Side-chain preferences of a nanobody designed against a RAMA domain

The site on this RAMA domain-containing protein from Alphaproteobacteria poses a mixed chemical problem. A binder must cover leucine, methionine and proline side chains while also accommodating the polar groups of a histidine, a tryptophan and nearby arginines. No binding was measured: all structures were predicted, and every outcome was inferred from them.

Target sequence: MLRPGEVLTSVNGKAAKVRADGTLVADGVNGSIHQVGAALEGAPSCNGWTYWCFRRDGRVVPIDVLRQQLRAEMAERPG

Starting nanobody: QVQLQESGGGLVQAGGSLRLSCAASGRTDSIYEMAWFRQTPGKEREFVAAIDWDGGYTLYADSVKGRLTISRGNAKNTVSLQMNVLKPDDTAVYYCAAVSEGLVKPSYYWGQGTQVTVSS

Computed backbone of the complex, before any changes:
């Protein structure tokens, strides 16, 4: 999962910090991974799952891997 | 803190269609993604589809792509799974799931499941 204070990056060289509630903050904007990405790119929308990257196992990868990891955990431990 | 209730399951002939619904109640303001999984006896629960709440970005398992569609339901805090061109291999218990609390400390919840049976 994400950690508070972790810095996410984009291929465009943008950066945002993870807040304790899982929202992002950058350059006077805060909001969801989608909202902050859209604001920094000046776009009406942004898929934050593929726009934001983080470092895992020495590699920089999209944060979308968290959705895949969570889904795998959910499938192994159904209620 | 989140309760999920599926509906819409049943028996249908191959090639037919079915629409599942899932209603969320309780602490629904913290839900950020909802999903469908399915399970057949003797196998692990399989991901089917997901939709995030903020952006509406969907994701599908390859086995269902083009035939099943997840969407926000008409009622507040609901999702639907439209199932078309059904095959006997789609026979399973379908579970609704919700993910809440965000990307730092996610929590997830399951419904009770609804049976879908596709006859040949």
């Amino acid at each position: 999962m994400l950690r508070p204070g972790e810095v996410l990056t984009s291929v465009n060289g943008k950066a945002a910090k993870v807040r304790a509630d899982g929202t992002l903050v950058a350059d006077g904007v805060n909001g969801s991974i989608h909202q902050v990405g859209a604001a920094l790119e000046g776009a009406p929308s942004c898929n934050g799952w593929t726009y934001w990257c983080f470092r895992r196992d020495g590699r920089v990868v999209p944060i979308d891997v968290l959705r895949q990891q969570l889904r795998a955990e959910m499938a192994e431990r159904p209620g | 803190q989140v309760q999920l209730q599926e509906s819409g399951g049943g028996l249908v002939q191959a090639g037919g269609s079915l629409r599942l619904s899932c209603a969320a109640s309780g602490r629904t303001d913290s839900i950020y993604e909802m999903a469908w999984f399915r399970q057949t006896p003797g196998k692990e629960r399989e991901f089917v589809a997901a939709i995030d709440w903020d952006g509406g970005y969907t994701l599908y398992a390859d086995s269902v792509k083009g035939r099943l569609t997840i969407s926000r339901g008409n009622a507040k805090n609901t999702v639907s799974l439209q199932m078309n061109v059904l095959k006997p291999d789609d026979t399973a218990v379908y579970y609704c799931a919700a993910v809440s609390e965000g990307l730092v400390k996610p929590s997830y919840y399951w419904g009770q499941g609804t049976q879908v049976t596709v006859s040949s």

Residues were numbered sequentially along each chain, without an antibody numbering scheme, and all mutations were in the binder. In the starting model, CDR2 lay against target H34, and E33 of CDR1 formed a salt bridge with target R67. CDR3 reached the target's N-terminus and, with the framework, covered the helix bearing target L70 and M74. Each variant was made from and compared with the baseline, the best design up to that point.

The first variant combined D to L at position 52 with D to N at position 54, and predicted binding was greatly reduced. In CDR2, D52 had hydrogen-bonded to target H34 and W49, and D54 to target S32. The variant could not be placed reliably on the target. Removing these carboxylates may have undone a polar anchor, although their effects were not separated.

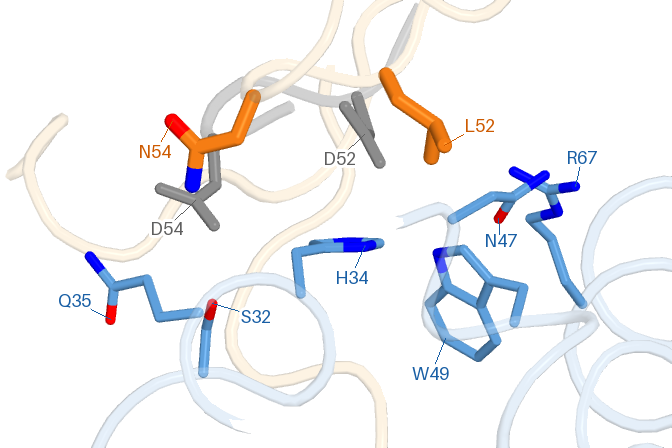
D52L and D54N near target S32, H34 and W49, with old side chains in gray, new ones in orange and target residues in blue. Throughout, dashed lines are the polar contacts of just the one model drawn; some don't hold up in repeat predictions, and the text doesn't count them.

With G to N at position 55 and L to I at position 59, predicted binding was essentially unchanged. N55, like the glycine, only grazed the target near H34. L59 had rested on target R71, which I59 merely brushed, and binder Y57 lost contact with target H34 and C46. These contacts appeared dispensable, and the baseline stayed.

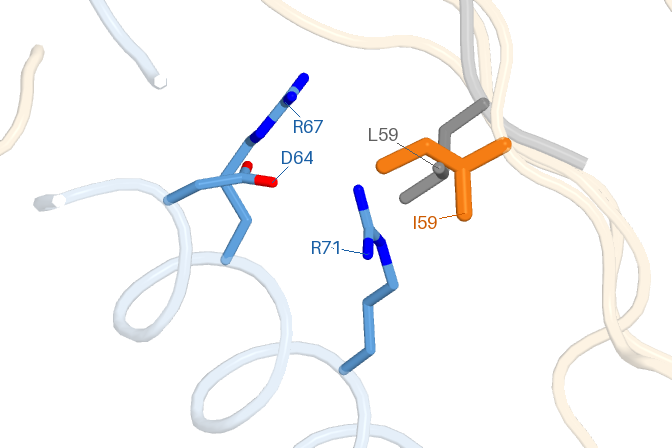
L59I beside target D64, R67 and R71.

D to E at position 54, together with Y to F at position 57, was predicted to boost binding. The longer E54 kept the hydrogen bond to target S32 and added one to Q35. F57 still lay against target H34, C46 and N47, without the tyrosine's hydrogen bonds to the backbone. The extra reach may have helped, or the hydroxyl may have been of little use. Both mutations entered the baseline.

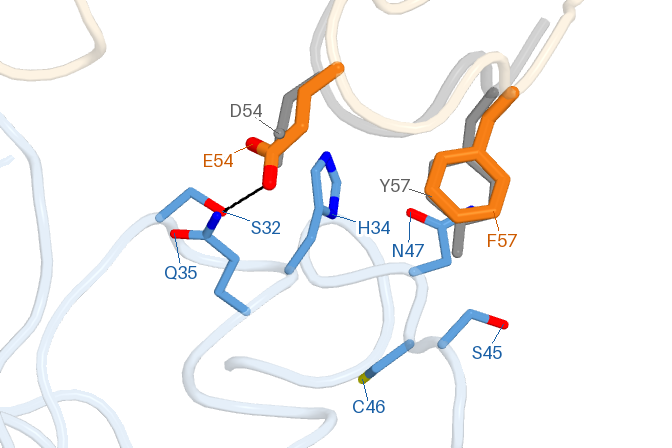
D54E and Y57F with target S32, H34, Q35, C46 and N47.

A variant carrying D to E at position 52 and V to Y at position 104 was inferior by the score. E52 still hydrogen-bonded to target H34 and W49. In CDR3, valine had touched target L2 and P4, whereas tyrosine kept only P4, and neighboring binder L103 lost its backbone hydrogen bond to target L2. Binder Y32 also left target W49. Either mutation could have been responsible.

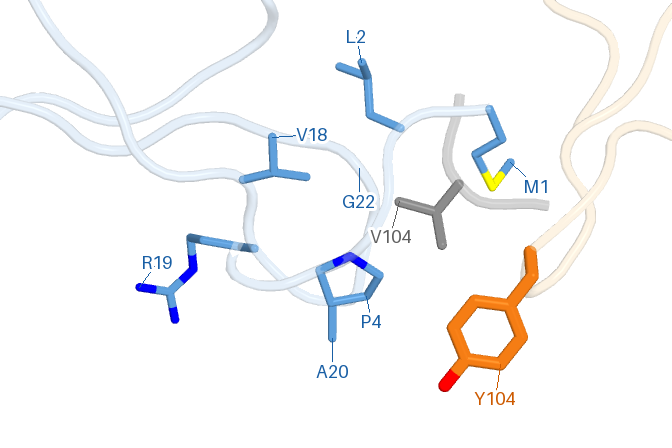
V104Y among target L2, P4, A20 and G22.

V to L at position 104, on its own, gave a predicted gain. Leucine retained target L2 and P4 and extended to R3, A20 and G22. A slightly longer aliphatic side chain presumably filled the space between the target's N-terminus and this loop more completely. L104 was carried forward.

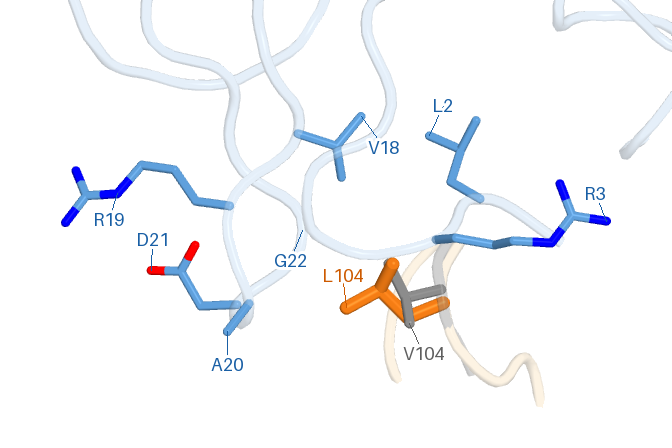
V104L with target L2, R3, A20 and G22.

Y to V at position 32 was predicted to be harmless. The CDR1 tyrosine had leaned on target W49, and valine made no lasting contact, while binder V99 regained contact with target M74. The ring therefore seemed optional, but with no gain the baseline kept it.

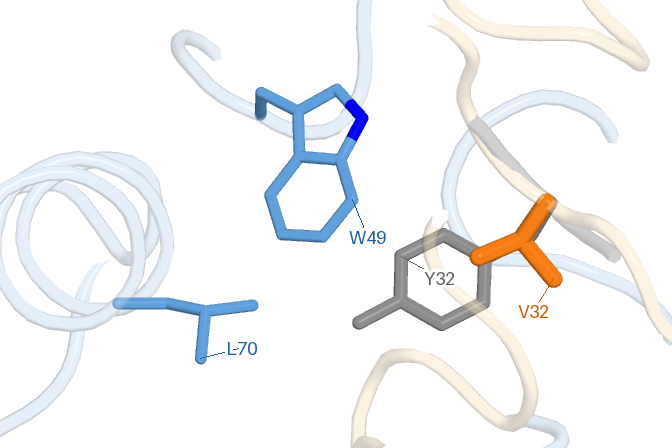
Y32V near target W49 and L70.

A large predicted loss followed D to Y at position 52. The hydrogen bonds from aspartate to target H34 and W49 gave way to a model with no dependable binding position. A bulky ring probably could not fit where the small carboxylate had accepted hydrogen bonds.

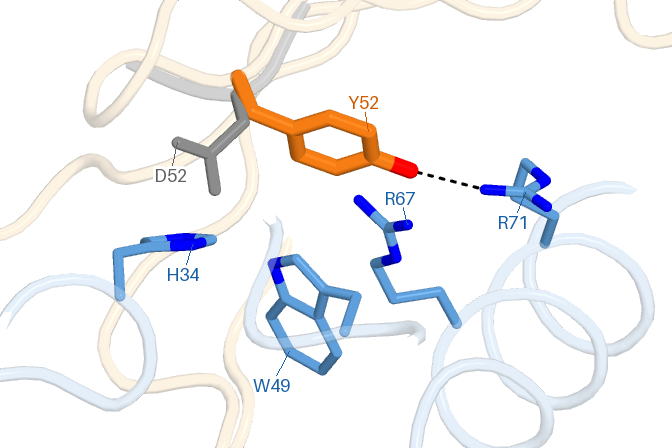
D52Y beside target H34, W49 and R67.

D to E at position 52, now alone, was predicted to diminish binding. Glutamate preserved the charge and the hydrogen bonds to target H34 and W49, but it also pressed against W49, which lost contact with binder Y32. Since Y32 had seemed optional, the likelier cost was fitting an extra methylene into a tight space.

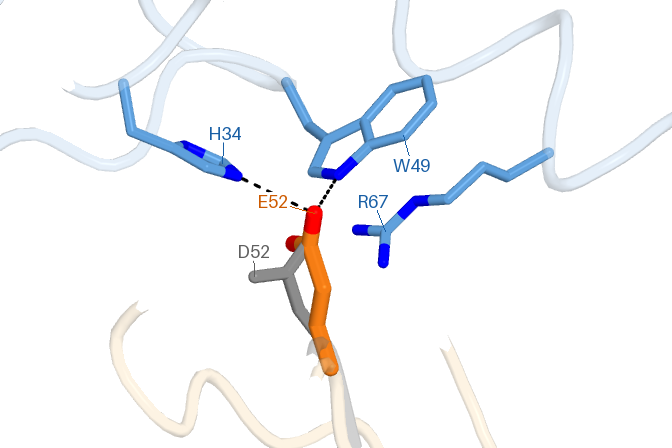
D52E with target H34, W49 and R67.

Predicted binding was reduced by G to K at position 55 combined with L to Y at position 104. Lysine settled against target H34, which glycine had scarcely reached. Tyrosine gave up the leucine's broad contact and only skimmed target M1, L2 and P4. The ring may have suited this space poorly, though a cost from the lysine could not be excluded.

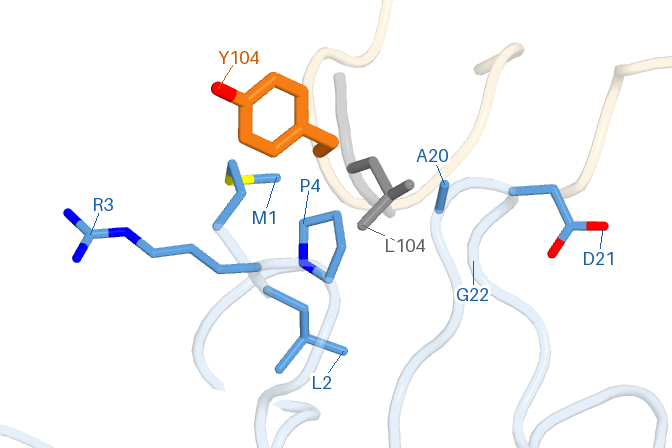
L104Y near target M1, L2, P4 and A20.

Y to M at position 108 was predicted to be very harmful. This CDR3 tyrosine had covered target L70 and M74 and hydrogen-bonded to the backbone of R77. Methionine kept the nonpolar contacts but not that bond, and a new salt bridge from binder E33 to target R71 did not compensate. Hydrophobicity alone was apparently insufficient.

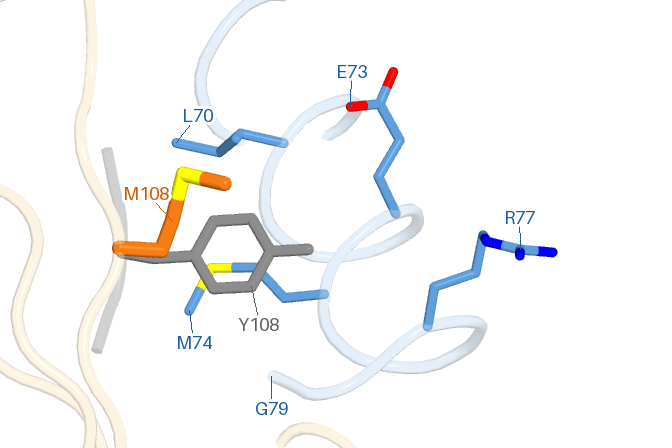
Y108M with target L70, M74 and R77.

The variant with Y to F at position 32 and Y to L at position 108 was far inferior by the score. F32 met target W49 as tyrosine had. L108, like methionine, touched target L70 and M74 without bonding to R77. The earlier single mutations made position 108 the likelier cause.

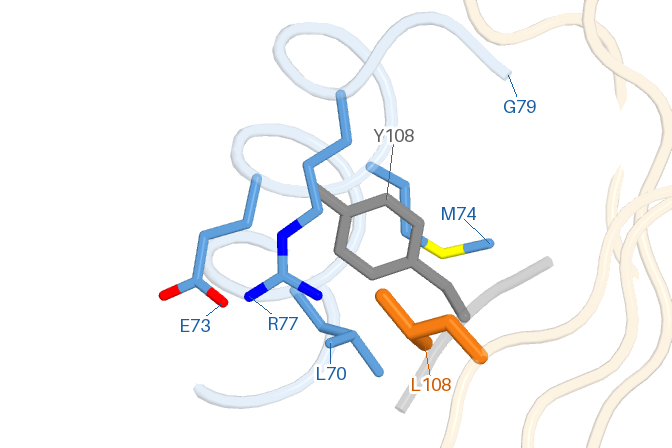
Y108L with target L70, M74 and R77.

G to N at position 102 was predicted to be helpful. Glycine had made no persistent contact, whereas asparagine lay against target D21. A small polar side chain plausibly suited this acidic loop, and replacing glycine may also have steadied CDR3. The baseline took on N102.

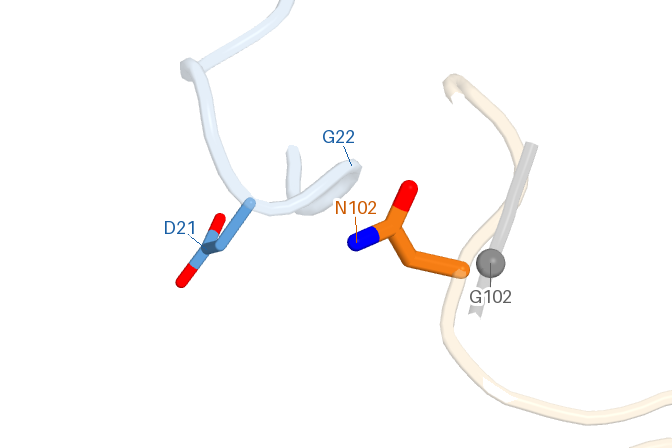
G102N beside target D21 and G22.

For G to K at position 55 with L to N at position 103, predicted binding was sharply reduced. L103 had nestled against target L2, I33 and W49, and the variant yielded no credible complex. Because K55 had earlier been compatible with a bound model, a polar amide in this hydrophobic patch was the stronger suspect.

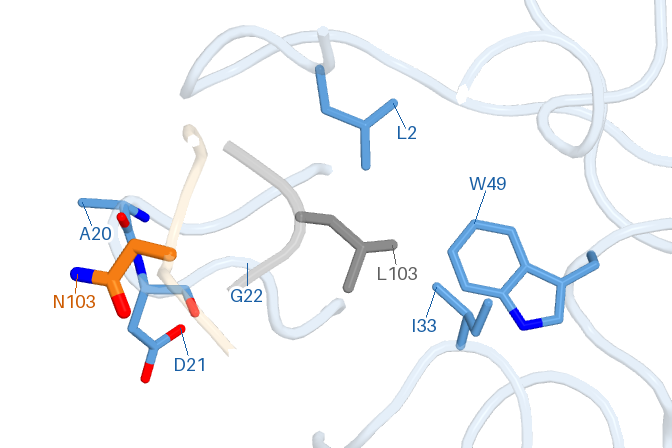
L103N, overlaid on the baseline pose, with target L2, I33 and W49.

F to R at position 57 and N to F at position 102 together produced a large predicted loss. F102 remained against target D21. R57 hydrogen-bonded to target N47 but gave up the ring's contacts with H34 and C46. Binder D52 also abandoned target H34 and W49 for a salt bridge with R67. This rearrangement of CDR2 may explain the result, though neither mutation was tested alone.

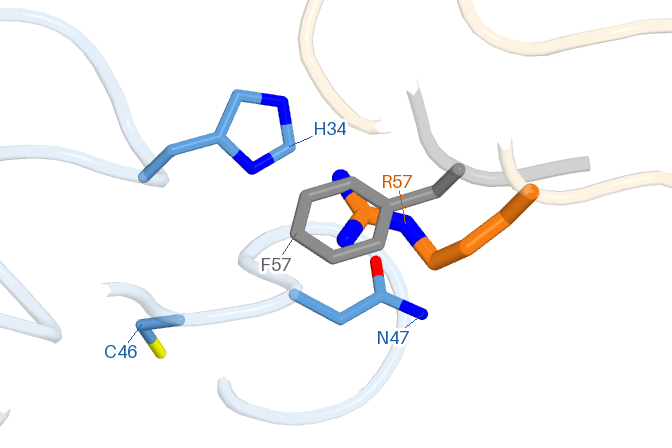
F57R near target H34, C46 and N47.

Y to R at position 108 was inferior by the score. In this baseline, tyrosine lay on target L70, E73 and M74. Arginine kept L70 and M74 but lost E73, despite their opposite charges. The bond to target R77 was already absent, so the flat ring itself probably mattered.

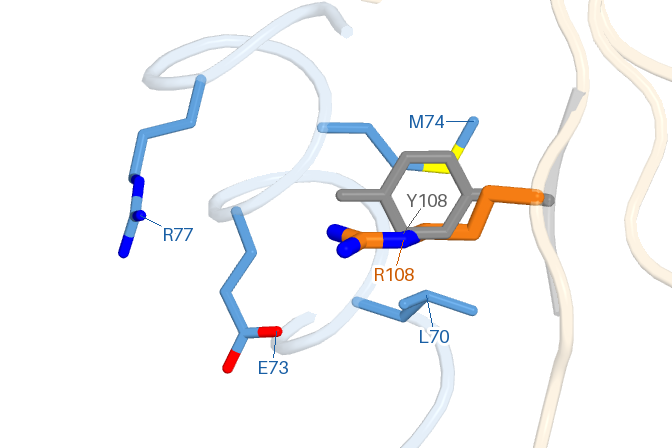
Y108R with target L70, E73 and M74.

Pairing D to Y at position 52 with F to L at position 57 was predicted to diminish binding severely. D52 and F57 had both contacted target H34, and without them no trustworthy pose emerged. Y52 alone had done the same, so little could be learned about L57.

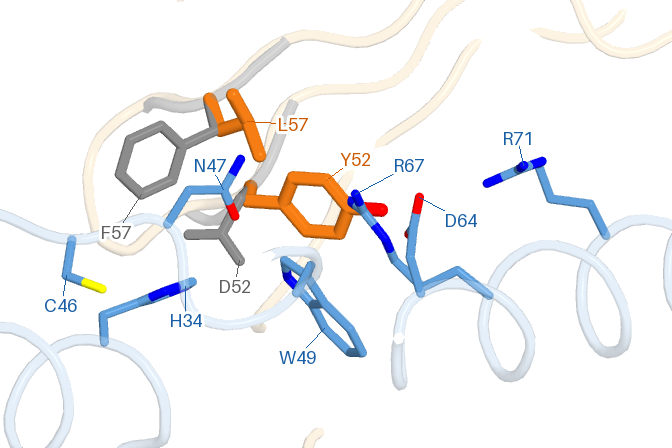
D52Y and F57L, overlaid on the baseline pose, with target H34, C46, N47 and W49.

D to E at position 52, revisited on the baseline containing N102, was predicted to be very harmful. Hydrogen bonds to target H34 and W49 persisted, but binder Y32 again left W49, and binder E54 lost its bond to target Q35. Crowding remained plausible, although the contacts did not clearly explain the larger loss.

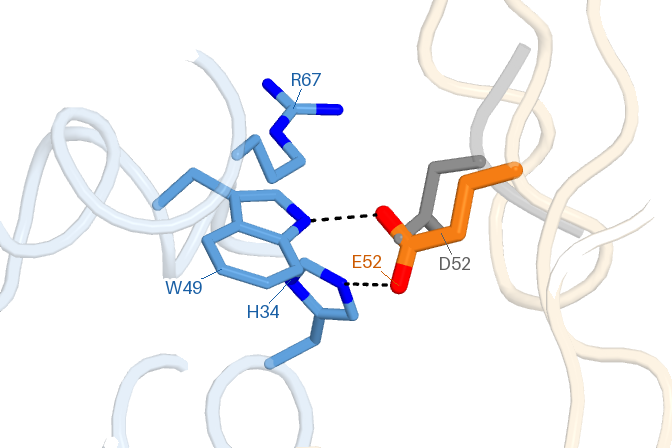
D52E beside target H34, W49 and R67.

With W to L at position 53 and L to I at position 103, predicted binding was improved. Neither residue at 53 held a steady contact. I103 kept target L2 and W49 and exchanged I33 for G22, while binder N102 gained target G22 and binder L104 gained target V18. Binder E54 lost its bond to target Q35. CDR3 may have seated better, but the credit could not be divided. Both mutations were retained.

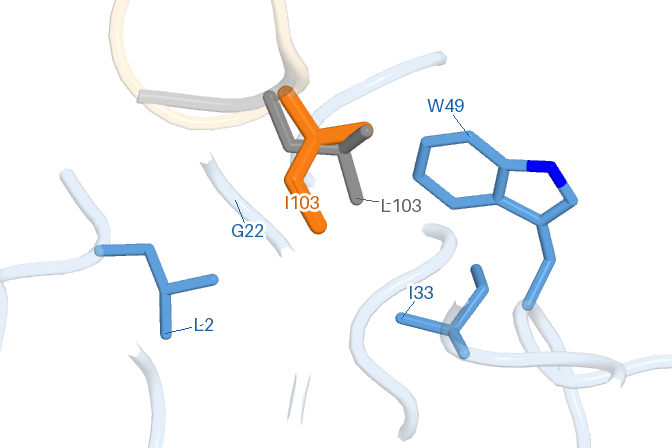
L103I among target L2, G22, I33 and W49.

On this new baseline, D to E at position 52 gave a predicted loss. Glutamate hydrogen-bonded to target H34 but no longer to W49, against which it now only pressed, and binder Y32 lost W49 as well. The longer side chain again appeared to fit less well.

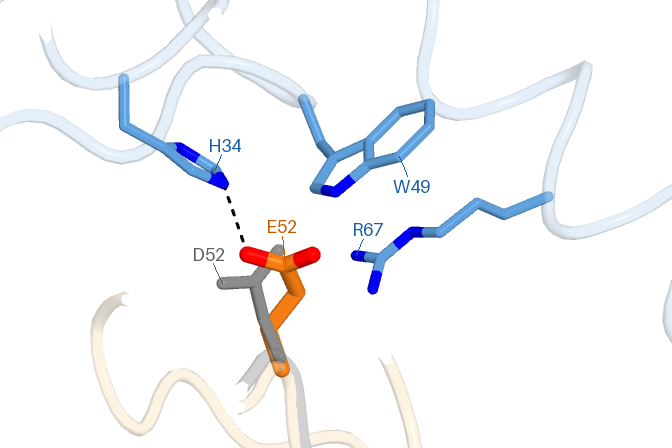
D52E and the surrounding target H34, W49 and R67.

The best design overall carried W53L, D54E, Y57F, G102N, L103I and V104L. It was far superior to the start by the score, and its interface was predicted with confidence.

Final nanobody: QVQLQESGGGLVQAGGSLRLSCAASGRTDSIYEMAWFRQTPGKEREFVAAIDLEGGFTLYADSVKGRLTISRGNAKNTVSLQMNVLKPDDTAVYYCAAVSENILKPSYYWGQGTQVTVSS

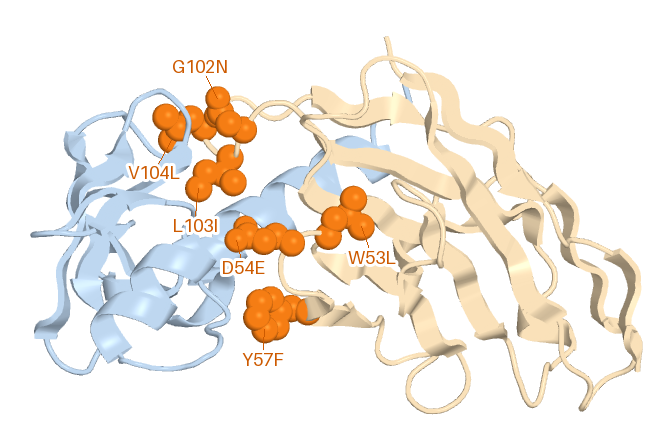
The final complex, with the target in pale blue, the binder in pale orange and side chains that differ from the start as orange spheres.

For this target, the predictions favored a short carboxylate at binder position 52, hydrogen-bonded to target H34 and W49, and tyrosine at 108 over target L70 and M74. They favored branched aliphatic residues at 103 and 104, against target L2 and its surroundings, and asparagine at 102 beside target D21. E54 and F57 were favored as a pair around target H34. The salt bridge from binder E33 to target R67 and the framework contacts of F37, R45, F47 and W110 persisted but were not tested, while positions 32, 55 and 59 tolerated some change. The predictions argued against glutamate or tyrosine at 52 and against non-aromatic replacements at 108. Less certainly, because they appeared only in paired mutations, they also disfavored leucine at 52, arginine at 57, asparagine at 103 and tyrosine at 104.